# Mutating an antibody Fv against a bacterial helix-turn-helix domain

The target was a helix-turn-helix domain protein from Pseudomonadota.

Target sequence: MIPERLKTARKKRHYTQELLAIKAGIDESTASSRISQYENGYSVPSYQLMQKIASILQIPTCYFYCDDEELADYLINYYRR

Starting heavy (HC) and light (LC) chains, each numbered sequentially: VH: QVQLKESGPGLVAPSQSLSITCTVSGFLSDDPFDNWVRQPPGKGLEWLGMISDDGETAYNSALKSRLSISKDNSKSQVFLKMNSLHTDDTARYYCARIESVDMEYWGQGTTLTVSS VL: DIQMTQSPASLSASVGETVTITCRASGNIDNFLAWYQQKQGKSPQLLVYYANRLADGVPSRFSGSGSGTQYSLKINSLQPEDFGSYYCQHSYDTPYTFGGGTKLEIK

Backbone model:
Amino acid sequence: MIPERLKTARKKRHYTQELLAIKAGIDESTASSRISQYENGYSVPSYQLMQKIASILQIPTCYFYCDDEELADYLINYYRR
Amino acid sequence: QVQLKESGPGLVAPSQSLSITCTVSGFLSDDPFDNWVRQPPGKGLEWLGMISDDGETAYNSALKSRLSISKDNSKSQVFLKMNSLHTDDTARYYCARIESVDMEYWGQGTTLTVSS
Amino acid sequence: DIQMTQSPASLSASVGETVTITCRASGNIDNFLAWYQQKQGKSPQLLVYYANRLADGVPSRFSGSGSGTQYSLKINSLQPEDFGSYYCQHSYDTPYTFGGGTKLEIK
């Protein structure tokens, strides 16, 4: 999972880390620290959790794993089609 | 701890532009979202727009052609610009900050009167 | 854009009474709803976020409830300091919108 893409996508949706975590069903007591750890690369979300986050952000899950920047740009445009 | 203070011109003629500055002091969180909200005399609150720490903006749909929000992180300042003022733009203008959930911190507001 | 319809526009009540203010959203907002209190001449203050969670320092006589498009703020055992205006706001997606407000006056 590419942490900077999570951070950028969250900010584009105007969600705080806490609001995104709550939408994703992460326990309230750890919600913002969990998202912060994912965005800073300290920990990695499960694939199932990342699928849920991607759905909330309205972005294809594979975008967050795609090393090819040109392909990643295409993936974003696919969702907007 | 976190404090916001608006400063603006007070009185402006119609068709001119408004520029208001919000100065933020105190401890800053990781990813704040700064908002502008206005309140005409005796009326309700109207959300104008917001800006993230890295400059991503969103605007009130009815007003977005006249609004611009920017910030200078080195000075801890957020700016609201509104063009083509009408007398209907007379209001108290607030800045408000989202630190974790919703707008937890508000400035005292500054009054703008638009009249000839 | 999601619009918020808040009711009533004004409400008179006595100290010690229980009052309820409602907001309806024009579309689903999934509990991304806040309640603000504004006392005369002052800035708004956050009371409730996520539909039902109290902001820090807010007395437990305030409570929020609701889901989907229908939300309520309840104030039990009104105190003299509770009189003022109340606004709901959704934060589901931008643009955010406020309800029209409710002015709560002492009877």

All structures and outcomes were computed predictions, and none was confirmed by experiment.

## Round 1: HC V101A

HC V101A was predicted to be neutral and was not kept. In CDR-H3, valine had rested against target E18, whereas the smaller alanine only grazed target T16. The valine contact apparently contributed little.

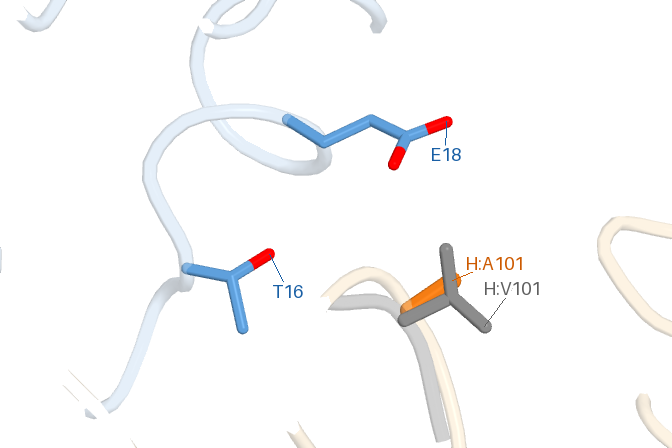
HC V101A near target T16 and E18, with the old side chain gray, the new one orange and target residues blue. Dashes in these pictures mark polar contacts in a single prediction; some don't hold up in repeat predictions, and the text doesn't count them.

## Round 2: HC D31T, HC S100V, LC T94L

HC D31T, HC S100V and LC T94L together scored below the parent sequence and were discarded. The complex could not be modelled reliably. Threonine could not replace the salt bridges from HC D31 to target R10 and K11, nor leucine the hydrogen bond from LC T94 to target H14, but no single cause was isolated.

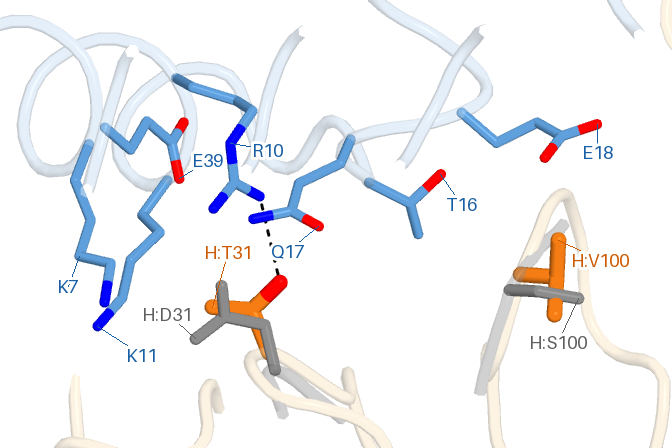
HC D31T and S100V, with target residues including R10, K11 and T16.

## Round 3: LC Y96K

LC Y96K was expected to help, and it entered the parent sequence. In CDR-L3, tyrosine had hydrogen-bonded to the backbone of target H14, a residue that lysine hardly reached. Elsewhere, LC Y92 gained hydrogen bonds to target R13 and Q58, and LC Y50 met target K23. Any benefit seemed indirect, since the lysine's own contacts did not explain it.

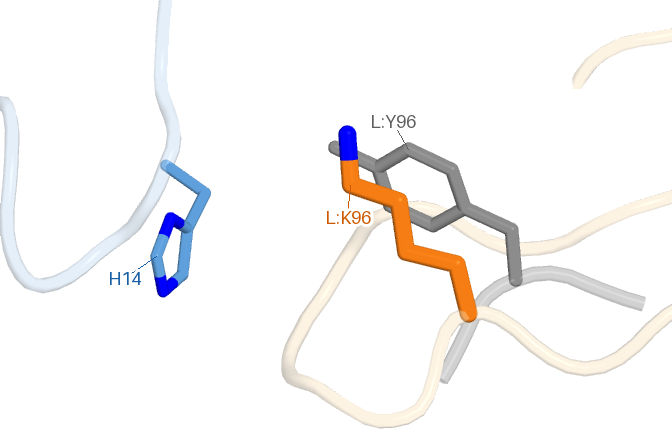
LC Y96K beside target H14.

## Round 4: HC F33L, HC S100G, LC S91V

The combination of HC F33L, HC S100G and LC S91V was predicted to be deleterious and was dropped. In CDR-H1, F33 had lain against target K11, H14, Y15 and T16, but leucine retained only T16. HC G100 preserved the backbone hydrogen bond to target T16, and LC V91 made little contact. Lost aromatic packing was a plausible, unisolated cause.

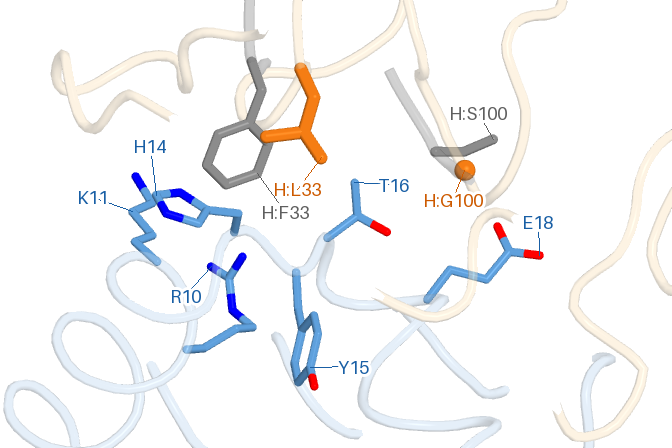
HC F33L and S100G, with target residues including K11, H14, Y15 and T16.

## Round 5: HC D31N, HC D54E, LC Y49I

HC D31N, HC D54E and LC Y49I were jointly expected to hurt, so the parent sequence stood. Uncharged HC N31 lost the salt bridges to target R10 and K11, while HC E54 maintained its pairing with K11. In the framework, LC I49 gave up tyrosine's faint contacts with target L19 and I22. Removing an acid from a basic patch may have been the main cost.

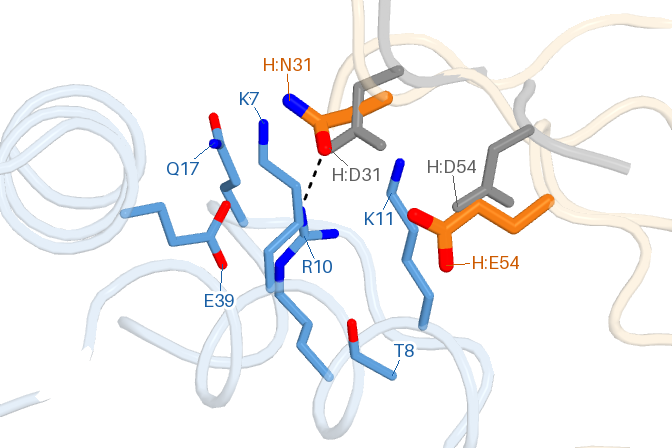
HC D31N and D54E, with target residues including R10, K11 and E39.

## Round 6: HC F33L

On its own, HC F33L scored below the parent sequence and was rejected. Leucine reached target H14, Y15 and T16 but missed K11, which also lost its salt bridge to HC D54. The broad phenylalanine ring probably covered this loop and the adjoining helix better than a branched side chain could.

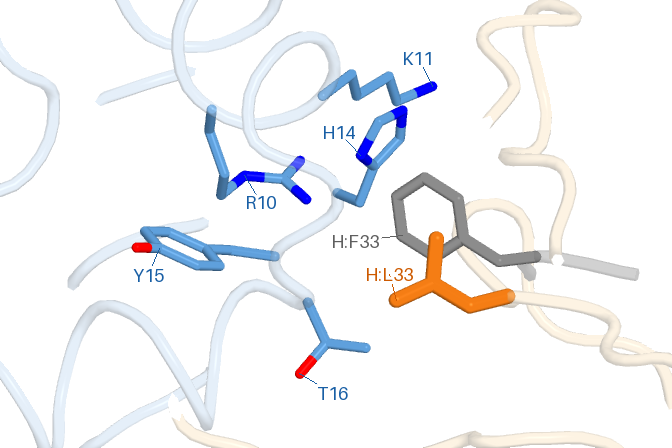
HC F33L with target R10, K11, H14, Y15 and T16.

## Round 7: HC F33V, HC D54Q, LC Y92L

HC F33V, HC D54Q and LC Y92L scored far below the parent sequence and were abandoned. No dependable binding arrangement emerged. The mutations removed the central ring, an acid paired with target K11 and a tyrosine hydrogen-bonded to target Q58. Valine's poor showing would fit a need for a large ring at HC 33, but the three effects were inseparable.

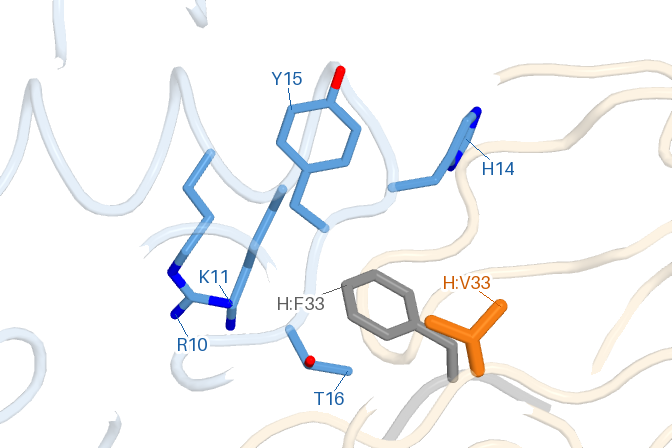
HC F33V with target R10, K11, H14, Y15 and T16.

## Round 8: HC S100K, HC V101A, LC F32E

HC S100K, HC V101A and LC F32E were predicted to be beneficial, and all three were carried forward. HC K100 kept the backbone hydrogen bond to target T16 and added a salt bridge to target E18, which HC A101 no longer touched. In CDR-L1, E32 retained phenylalanine's contacts with target Y15 and K23 while hydrogen-bonding to the first and forming a salt bridge with the second.

LC Y49 also gained a hydrogen bond to target E18, although HC D54 lost its salt bridge. Complementary charges offered a likely explanation, but neither new charge was tested alone.

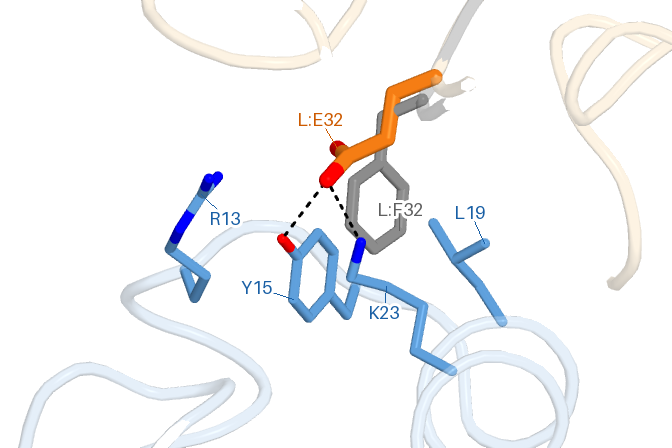
LC F32E with target R13, Y15, L19 and K23.

## Round 9: HC D30N

HC D30N scored level with the parent sequence and was left out. Neither residue made lasting contact with the target, so this CDR-H1 charge appeared dispensable.

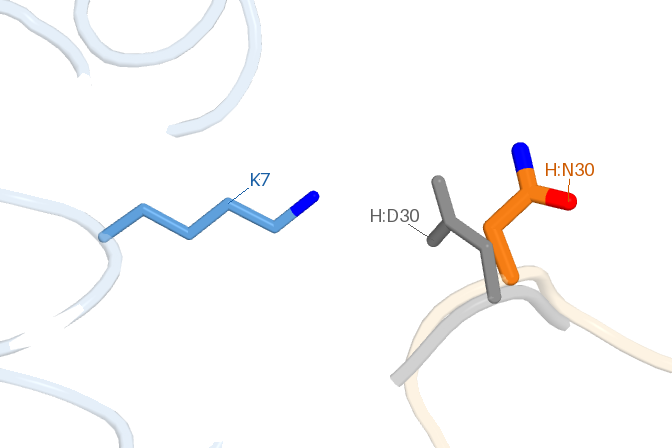
HC D30N near target K7.

## Round 10: HC S52D

HC S52D scored above the parent sequence and was adopted. Serine had made no persistent contact, whereas aspartate settled against target K11. HC D54 regained its salt bridge to K11, while HC E56 lost its own to target K12. Additional negative charge in CDR-H2 probably suited K11, even without a direct salt bridge from D52.

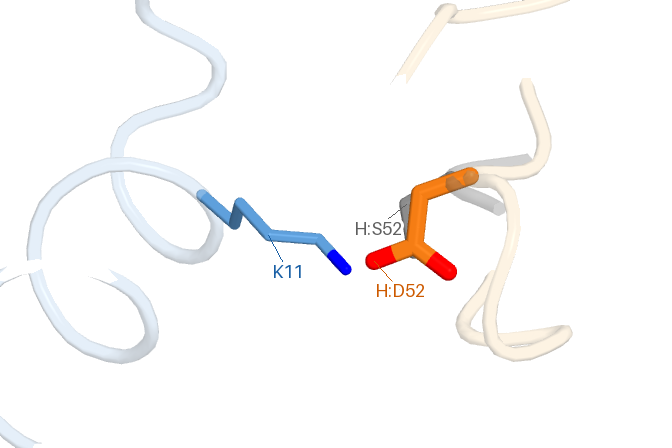
HC S52D beside target K11.

## Round 11: HC A58D, HC E99N, LC T94V

Together, HC A58D, HC E99N and LC T94V were predicted to be neutral and were not retained. Where alanine had only brushed target H14, HC D58 formed a hydrogen bond, as did LC K96. HC 99 and LC 94 remained marginal to target T16 and H14, respectively.

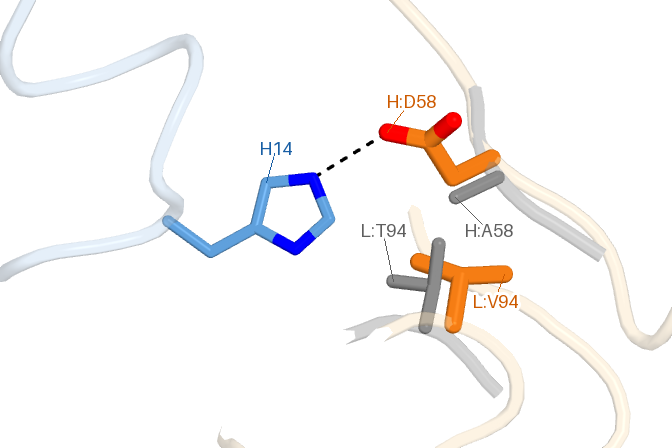
HC A58D and LC T94V around target H14.

## Round 12: HC A58D

HC A58D alone was expected neither to help nor to hurt, and the parent sequence stayed unchanged. Both new hydrogen bonds to target H14 reappeared. The cost of stripping water from charged groups may have offset their value.

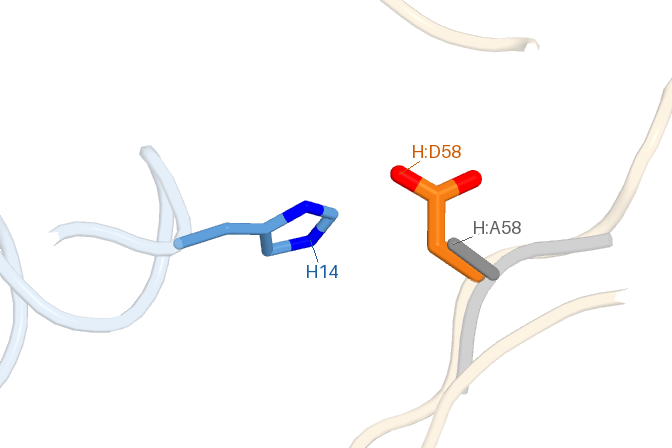
HC A58D beside target H14.

## Round 13: HC A58D, LC K96Y

Pairing HC A58D with LC K96Y made no predicted difference, and neither was kept. HC D58 again hydrogen-bonded to target H14, while tyrosine at LC 96 touched it as lightly as lysine had.

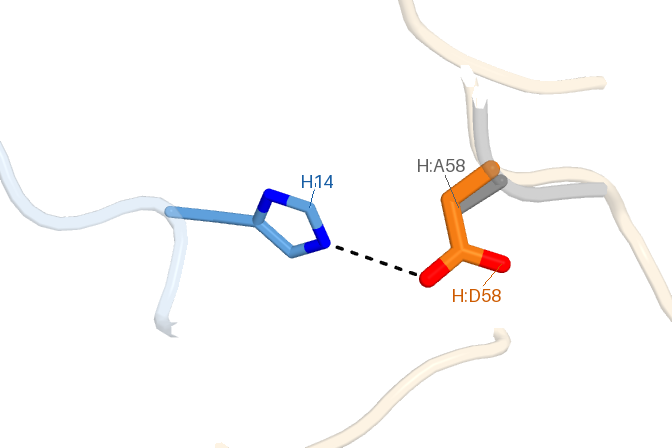
HC A58D and target H14.

## Round 14: LC K96Y

The lone reversion LC K96Y scored alongside the parent sequence, so lysine remained. Tyrosine did not recover its original hydrogen bond to target H14. The advantage of lysine in round 3 therefore seemed to depend on the surrounding sequence.

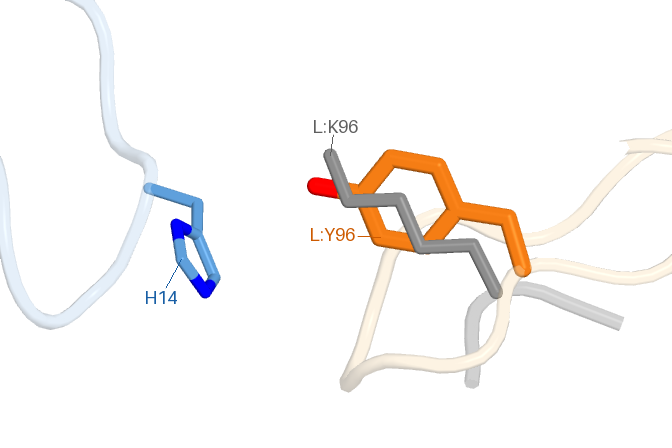
LC K96Y beside target H14.

## Round 15: HC A58D, LC N52G, LC T94V

HC A58D, LC N52G and LC T94V were predicted to be neutral as a set and were passed over. The hydrogen bond from HC D58 to target H14 again brought no evident gain. LC 52, in CDR-L2, stayed out of regular contact, and LC 94 remained peripheral.

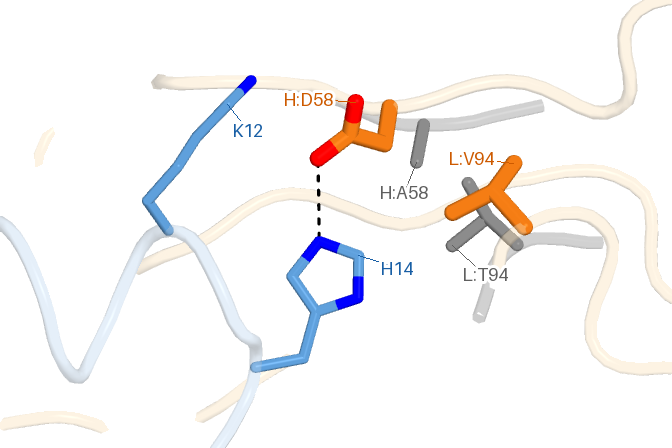
HC A58D and LC T94V with target K12 and H14.

## Round 16: LC T94V

By itself, LC T94V scored about the same as the parent sequence and was set aside. Both similarly sized side chains merely skimmed target H14. Threonine's hydrogen bond had disappeared in round 3, so its hydroxyl probably had little left to offer.

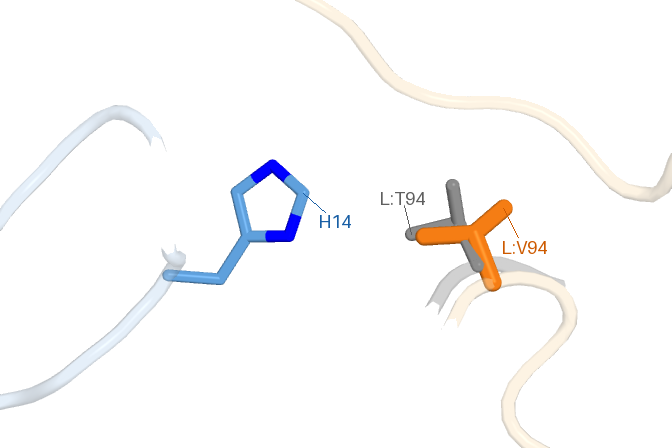
LC T94V beside target H14.

## Round 17: HC P32V, HC E56D

HC P32V with HC E56D was expected to help, and both were accepted. The shorter acid at HC 56 formed a salt bridge with target K12, which glutamate had ceased to engage. Neither proline nor valine at HC 32 held a target contact. The restored charge pair was a plausible cause, although valine might have altered CDR-H1 flexibility.

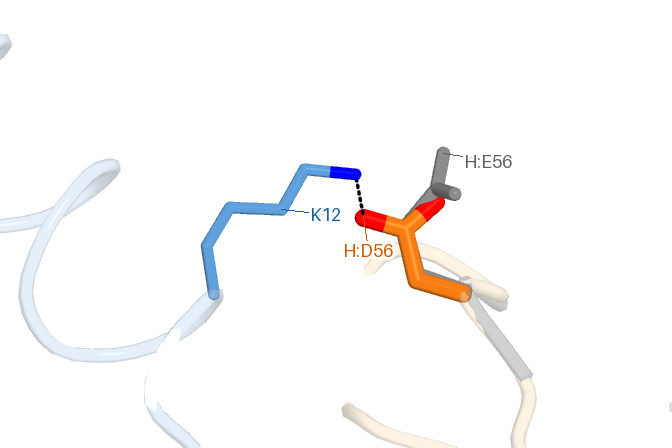
HC E56D beside target K12.

## What the predictions favored

The best design came from round 17 and scored far above the start, with a confidently predicted interface. It carried HC P32V, S52D, E56D, S100K and V101A, plus LC F32E and Y96K.

Final sequences: VH: QVQLKESGPGLVAPSQSLSITCTVSGFLSDDVFDNWVRQPPGKGLEWLGMIDDDGDTAYNSALKSRLSISKDNSKSQVFLKMNSLHTDDTARYYCARIEKADMEYWGQGTTLTVSS VL: DIQMTQSPASLSASVGETVTITCRASGNIDNELAWYQQKQGKSPQLLVYYANRLADGVPSRFSGSGSGTQYSLKINSLQPEDFGSYYCQHSYDTPKTFGGGTKLEIK

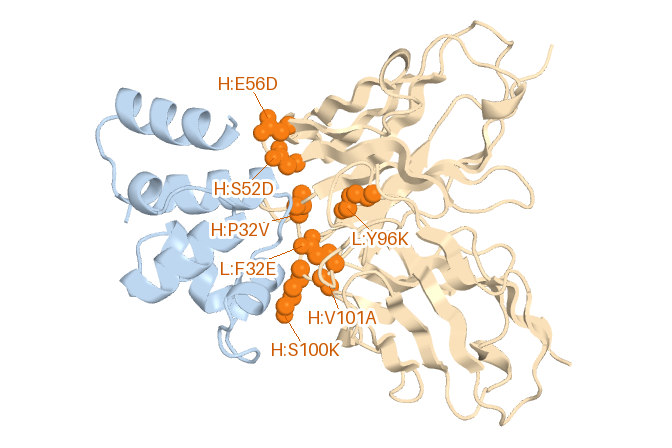
The final complex, with the target pale blue, the binder pale orange and side chains differing from the start as orange spheres.

The predictions favored acids facing the target's basic helix: HC D31 at R10, HC D52, D53 and D54 around K11, and HC D56 at K12. They also favored phenylalanine at HC 33, lying across target K11, H14 and Y15.

Along the next helix, the preferred design placed LC D30 and E32 against target K23, LC Y49 against E18, and LC Y50 over L19, I22 and K23. LC R53 paired with target E28. Backbone hydrogen bonds joined HC K100 to target T16 and LC Y92 to target R13, although the K100 salt bridge did not persist in the final model.

Extra hydrogen bonds to target H14 offered no predicted advantage. The predictions argued against shrinking HC F33 and, less directly because those mutations came in groups, against neutralizing HC D31 or D54.